# A minibinder against a Bryobacterales aldehyde dehydrogenase

## The starting design

The starting design was an 83-residue minibinder of four helices, modelled against an aldehyde dehydrogenase from Bryobacterales, possibly a single domain of that protein. All structures and effects on binding described here were computed, and none was measured.

Target sequence: MALETKEVISTLNDLIETCKDGGEGFRTAAEHVSSPITKSLFSEFSSQRSKFASELQVEVTRLGGEAQKSGSISGAAHRGWLDLKSAVTKGDDSAIVAEAERGEDNAKKHYREAVSKDLPTEVRSIVERQARSVQEAHDKVRSLEVKTSHGGATTY

Starting binder sequence: SFSKEEIARAAALYAVLLYERLEAGEKTRSAEEIAREIYEEHKGNELFIIAMREIAKYLKERGEETGDEIYKKLAKILFNVLN

The binder lay along the target's helical stretch from I73 to K85 and the loop before it, S70 to S72. Its first helix ran past target I73, S74, A77, H78, W81 and L84, while its fourth covered S70, I73, A76, A77 and R79. Binder E26 hydrogen-bonded to target S74, and binder R62 formed salt bridges with target E31 and D83.

Each design below was made from the baseline, the best design up to that point, and compared with it.

## I70A

Binder I70, in helix 4, rested against target S70 and I73. Replacing it with alanine was computed to be favorable, and the mutation was carried forward.

A70 only grazed target residues S70 to I73 and A76, and a backbone hydrogen bond between binder A12 and target W81 disappeared. The remaining contacts do not account for the gain, but a branched side chain may have been too bulky so close to the target's loop.

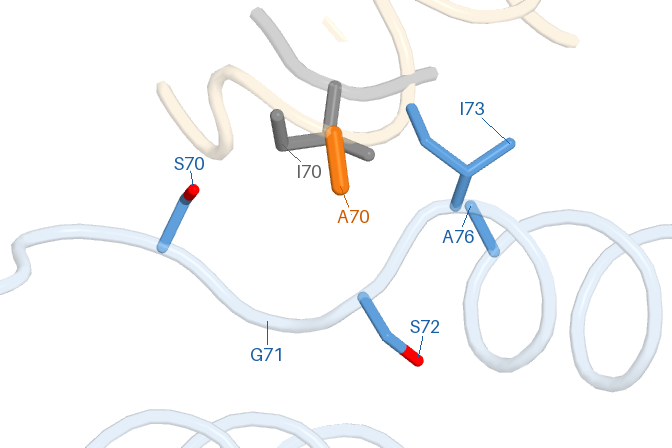
I70A beside target S70, G71, S72, I73 and A76, with the old side chain gray, the new one orange and target residues blue, as in all close-ups. Each close-up shows one of several predicted models, with close polar atoms joined by dashes; only those that persist from model to model count as bonds in the text.

## L18Y/E26K

Binder L18, in helix 1, lightly brushed target A77, while E26, in a loop, lay against target S74 and hydrogen-bonded to it, including to its backbone. With tyrosine and lysine in their places, predicted affinity fell sharply, and the baseline was kept.

The binder could no longer be placed reliably on the target. Lysine cannot accept hydrogen bonds as a carboxylate does, and tyrosine may have crowded A77, but the two effects could not be separated.

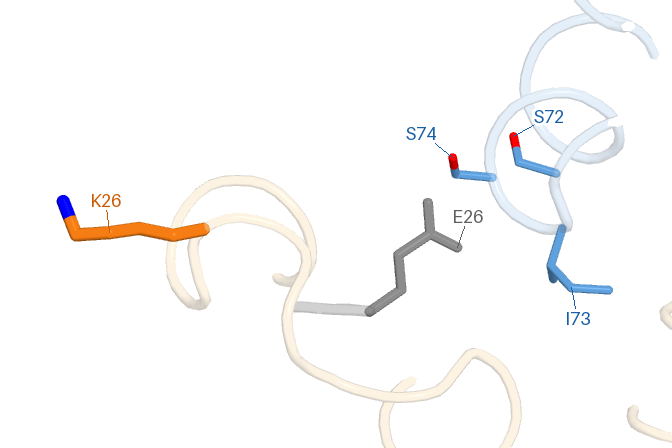
E26K near target S72, I73 and S74, with the variant superimposed on the baseline's pose.

## L74A

Binder L74, in helix 4, sat against target I73, A76 and A77. The alanine design came out far behind in the prediction and was dropped.

No dependable binding arrangement was found. The two target alanines offer a shallow nonpolar surface beside I73, which leucine can reach and a methyl group probably cannot. The mutation may also have loosened the binder's own core.

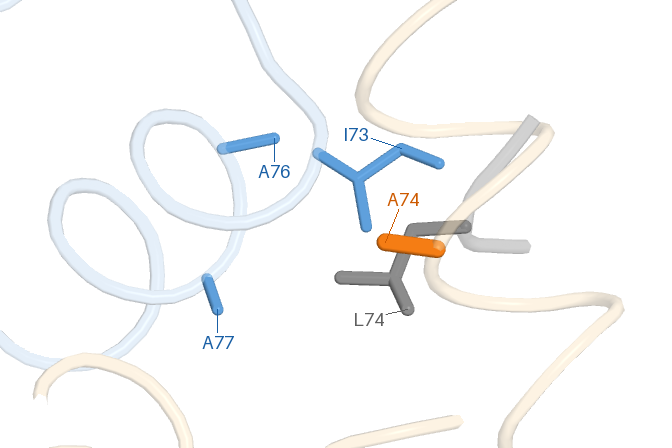
L74A with target I73, A76 and A77.

## A12L/V16Y

In helix 1, binder A12 touched target L84, and V16 touched target W81. Predicted affinity rose when they became leucine and tyrosine, and both mutations entered the baseline.

L12 reached target W81 and K85 as well as L84, and Y16 lay against W81. The larger side chains plausibly covered more of this hydrophobic patch, although the design did not show how much each contributed.

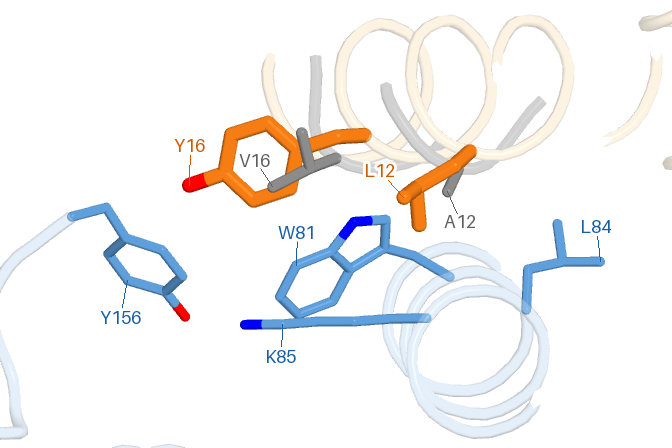
A12L and V16Y with target W81, L84, K85 and Y156.

## Y71M

Binder Y71, in helix 4, contacted target A76 and R79 and hydrogen-bonded to the arginine. The methionine design came out ahead in the prediction and became the baseline, which now carried I70A/A12L/V16Y/Y71M.

M71 kept only the contact with R79. Elsewhere, binder T66 gained a backbone hydrogen bond with target R27, and binder Y58 lost contact with target G80. A flexible methionine may fit along the arginine's aliphatic stem more easily than a rigid ring, enough to outweigh the lost hydrogen bond.

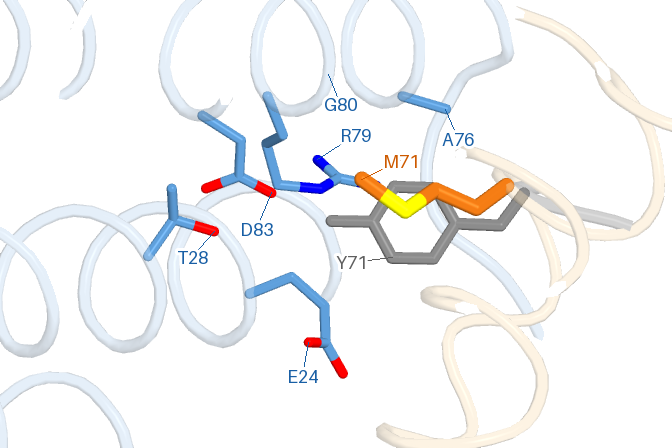
Y71M among target E24, T28, A76, R79, G80 and D83.

## A70Y

In this baseline, binder A70 touched target G71. Tyrosine at this position was computed to be strongly unfavorable, so alanine stayed.

Y70 spread over target S70 to I73 and hydrogen-bonded to S70. However, binder L74 lost target A76, binder D68 lost target E24, and the T66 hydrogen bond to target R27 broke. The ring seems to have acted as a wedge, gaining local contacts while displacing its neighbors. Together with I70A, this suggested that the loop leaves room for only a small residue.

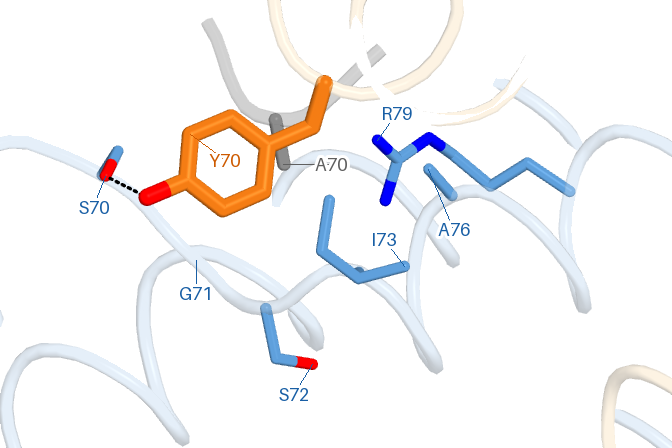
A70Y with target S70 to I73, A76 and R79.

## E23M

Binder E23, in helix 1, made only glancing contact with target S74. Methionine left predicted affinity essentially unchanged and was not adopted.

M23 settled more closely against S74, while binder T66 lost its hydrogen bond to target R27. Covering a small polar residue with a nonpolar side chain probably offered little.

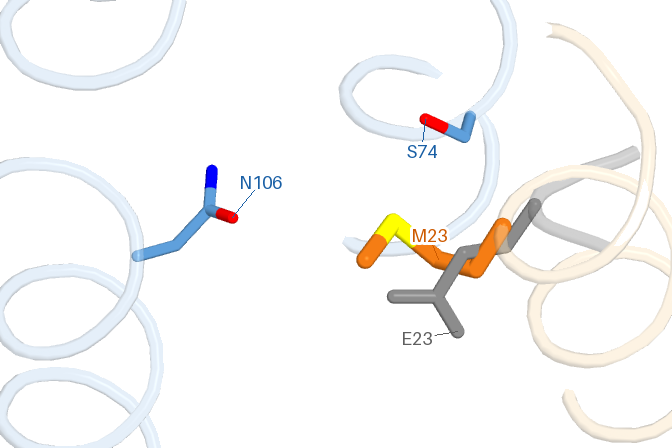
E23M near target S74 and N106.

## A31Y

Binder A31, in helix 2, touched target I73. Its replacement by tyrosine was computed to be neutral, and the baseline stood.

Y31 also contacted I73, but binder L22 lost that residue, and binder E26 retained only one of its hydrogen bonds to target S74. The ring apparently took over surface that its neighbors had already covered.

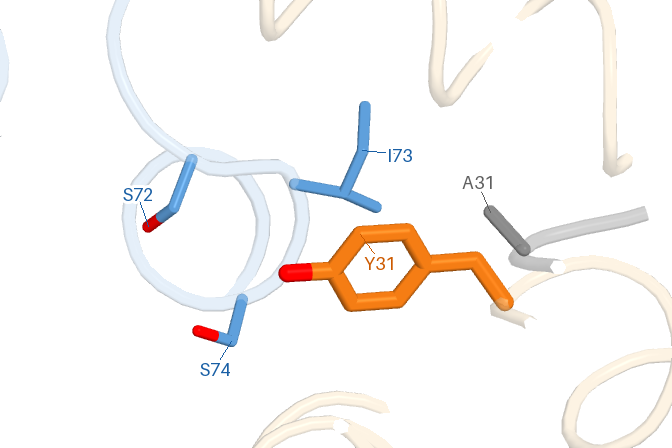
A31Y beside target S72, I73 and S74.

## Y16F

Binder Y16 lay against target W81. The phenylalanine design came out level in the prediction, and tyrosine was retained.

F16 made the same contact, suggesting that the hydroxyl group contributed little to the interaction with the tryptophan.

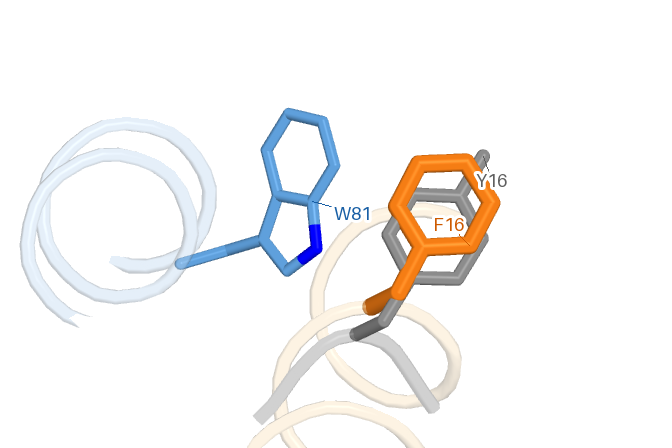
Y16F with target W81.

## K73F

Binder K73, in helix 4, leaned on target I73. Predicted affinity hardly moved with phenylalanine, which was not carried forward.

F73 kept that contact. Binder T66 touched target R27 without its former hydrogen bond, and binder R62 lay near the like-charged R27. The methylene groups of lysine may already have supplied what nonpolar contact was useful here.

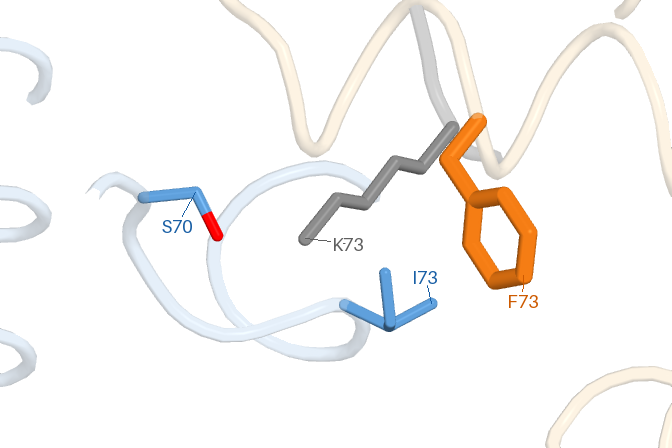
K73F near target S70 and I73.

## Y16W

Binder Y16, the neighbor of target W81, was next enlarged to tryptophan. The prediction showed no real difference, and the baseline was unchanged.

W16 again contacted W81 and gained no further partner. All three aromatic residues thus served about equally, as might be expected if the extra ring area found little more to cover.

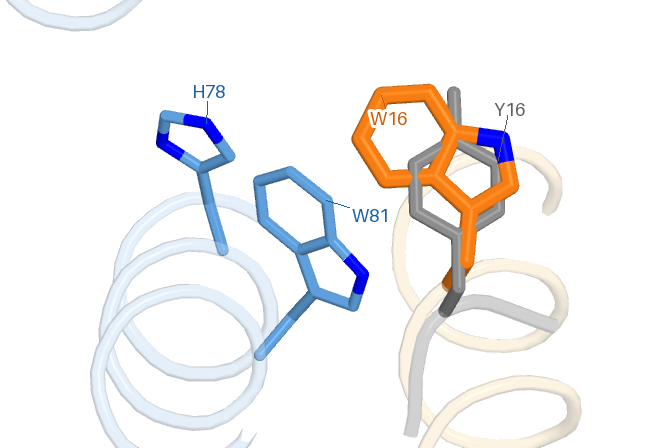
Y16W with target H78 and W81.

## L18Q

Binder L18 only skimmed target A77. Glutamine was computed to be neither favorable nor unfavorable, so leucine remained.

Q18 was just as loosely engaged with A77, while binder L12 lost contact with target W81 and binder L74 with target A76. Tolerance of a polar residue implied that position 18 supplied little hydrophobic contact with the target.

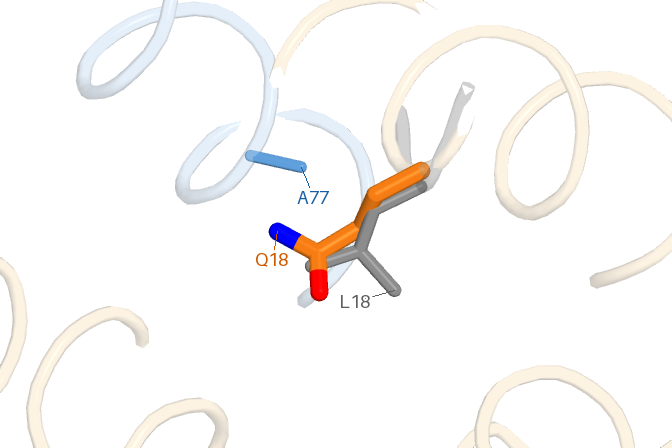
L18Q beside target A77.

## L22E

Binder L22, in helix 1, covered target I73 and S74. With glutamate there, predicted affinity dropped steeply, and the design was set aside.

E22 still touched both residues, but binder E26 lost its hydrogen bonds and close contact with S74. New contacts from binder L18 to target A77 and binder I55 to target L84 did not compensate. Burying a charge against isoleucine is costly, and a second carboxylate near E26 may also have pushed that residue away.

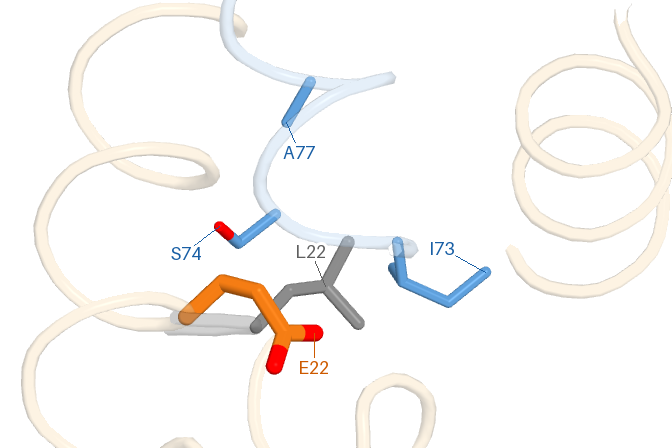
L22E with target I73, S74 and A77.

## T66Y

Binder T66, in helix 3, formed a backbone hydrogen bond with target R27. The tyrosine design finished about even with the baseline in the prediction and did not replace it.

Y66 lay against R27 and hydrogen-bonded to target E31, and binder E23 gained a salt bridge with target R102. These polar interactions may have been worth little because they compete with water.

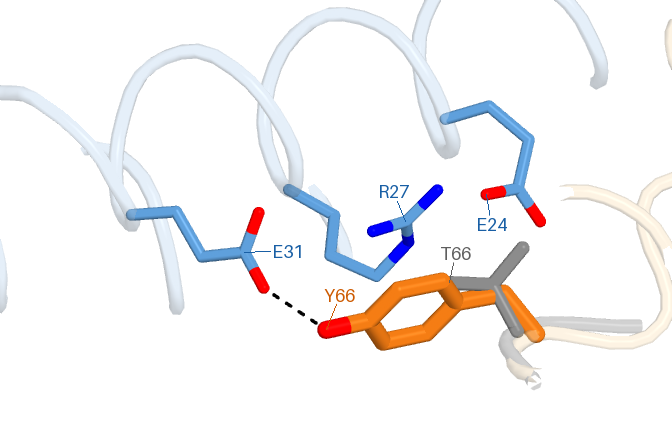
T66Y among target E24, R27 and E31.

## D68P/M71I

Binder D68, in the loop before helix 4, formed a salt bridge with target R79 and touched the like-charged E24, while binder M71 rested on R79. Introducing proline and isoleucine together was computed to be highly unfavorable, and neither was kept.

The prediction gave no trustworthy placement of the binder. Both residues that engaged R79 had changed at once: proline removed the charge and constrained the loop, and isoleucine added branching next to the backbone. Either or both could have been responsible.

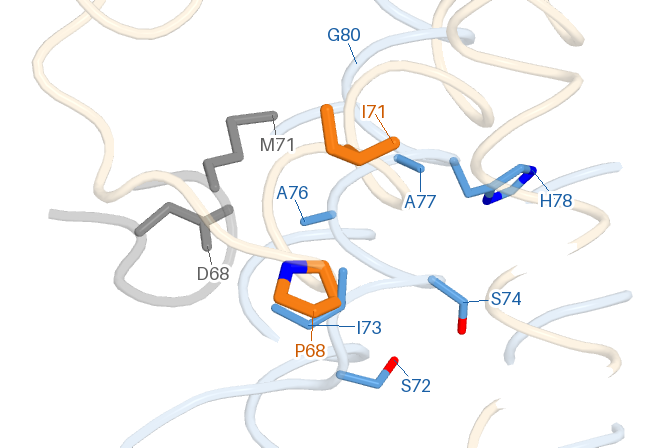
D68P and M71I near target S72 to S74, A76 to H78 and G80, with the variant superimposed on the baseline's pose.

## L18F/Y19D

In helix 1, binder L18 was in marginal contact with target A77, and Y19 spanned target S74, A77 and H78. The design with phenylalanine and aspartate fell far behind in the prediction and was discarded.

F18 contacted target A77 and W81, and D19 hydrogen-bonded to H78 and touched W81. Binder I55 also reached W81, but L12 and Y16 both lost it, and L22 lost target I73. The binder had apparently shifted on the target. The added bulk, a charge on a largely nonpolar face, or both may have driven the shift.

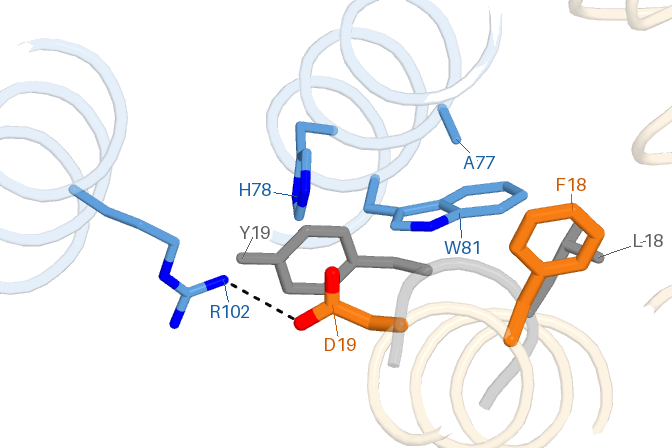
L18F and Y19D with target A77, H78, W81 and R102, with the earlier binder superimposed on the new pose.

## Y19S

Binder Y19, lying across target S74, A77 and H78, was shortened to serine. Predicted affinity held roughly steady, and the baseline kept its tyrosine.

S19 touched only A77. Binder L18 moved closer to that residue, and binder L12 lost target W81. The ring was therefore dispensable in the model despite its broad contact, and its removal alone was unlikely to explain the result of L18F/Y19D.

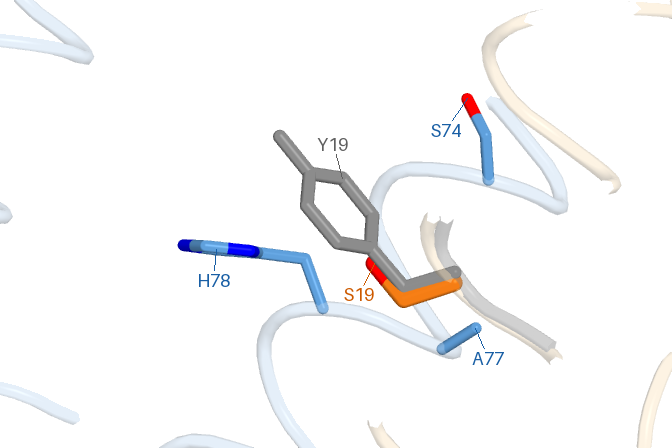
Y19S with target S74, A77 and H78.

## L12Q

Binder L12 contacted target W81, L84 and K85. Glutamine was computed to make little difference and was not taken up.

Q12 kept L84 and K85 but lost W81. Binder T66 exchanged its hydrogen bond to target R27 for simple contact, and binder R62 lay near that arginine. A polar side chain of similar length evidently sufficed, so the earlier gain from A12L/V16Y may have reflected reach at position 12, the ring at position 16, or both.

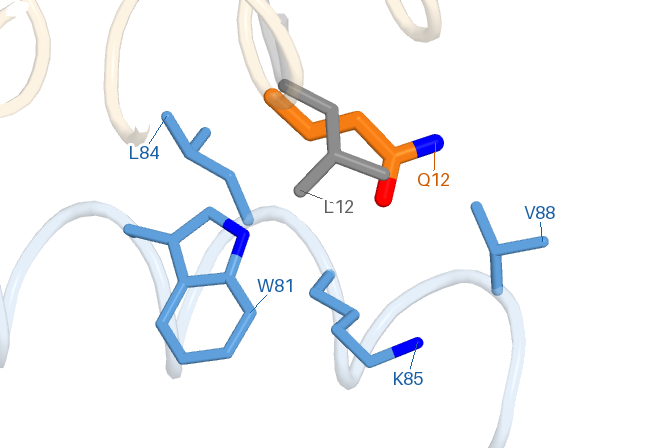
L12Q with target W81, L84, K85 and V88.

## The best design

The best design carried A12L/V16Y/I70A/Y71M. It came out far ahead of the starting design in the prediction, and its interface was modelled with confidence.

Its sequence: SFSKEEIARAALLYAYLLYERLEAGEKTRSAEEIAREIYEEHKGNELFIIAMREIAKYLKERGEETGDEAMKKLAKILFNVLN

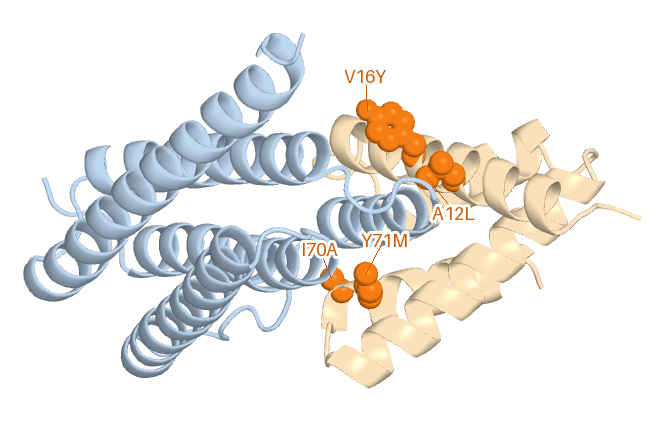
The whole complex, with the target pale blue, the binder pale orange and the side chains that differ from the start shown as orange spheres.

## What the predictions favor against this target

The predictions favor nonpolar coverage of target I73, A76 and A77. Leucines at binder positions 22 and 74 provided it, and a charge at the first or truncation of the second was very costly. At target W81 and L84, they favor an aromatic residue at binder position 16 combined with a medium-length side chain, leucine or glutamine, at position 12.

Near the target's S70 to S72 loop, binder position 70 is best kept small, and methionine is preferred to tyrosine at position 71, against target R79. Binder E26, hydrogen-bonded to target S74, and binder D68, paired with target R79, are prudent to keep, although each was replaced only alongside another mutation. The salt bridges from binder R62 to target E31 and D83 were present in both the starting and best designs but were not tested.

Larger or more hydrophobic residues at binder positions 23, 31, 66 and 73 brought no predicted gain, and positions 18 and 19 each tolerated an uncharged polar residue. The changes to avoid are bulk at position 70, charge at 22, loss of side-chain volume at 74, and the pairs L18Y/E26K, D68P/M71I and L18F/Y19D. Overall, the predictions favor side chains sized to the available space, since added contacts did not help when they displaced neighboring ones.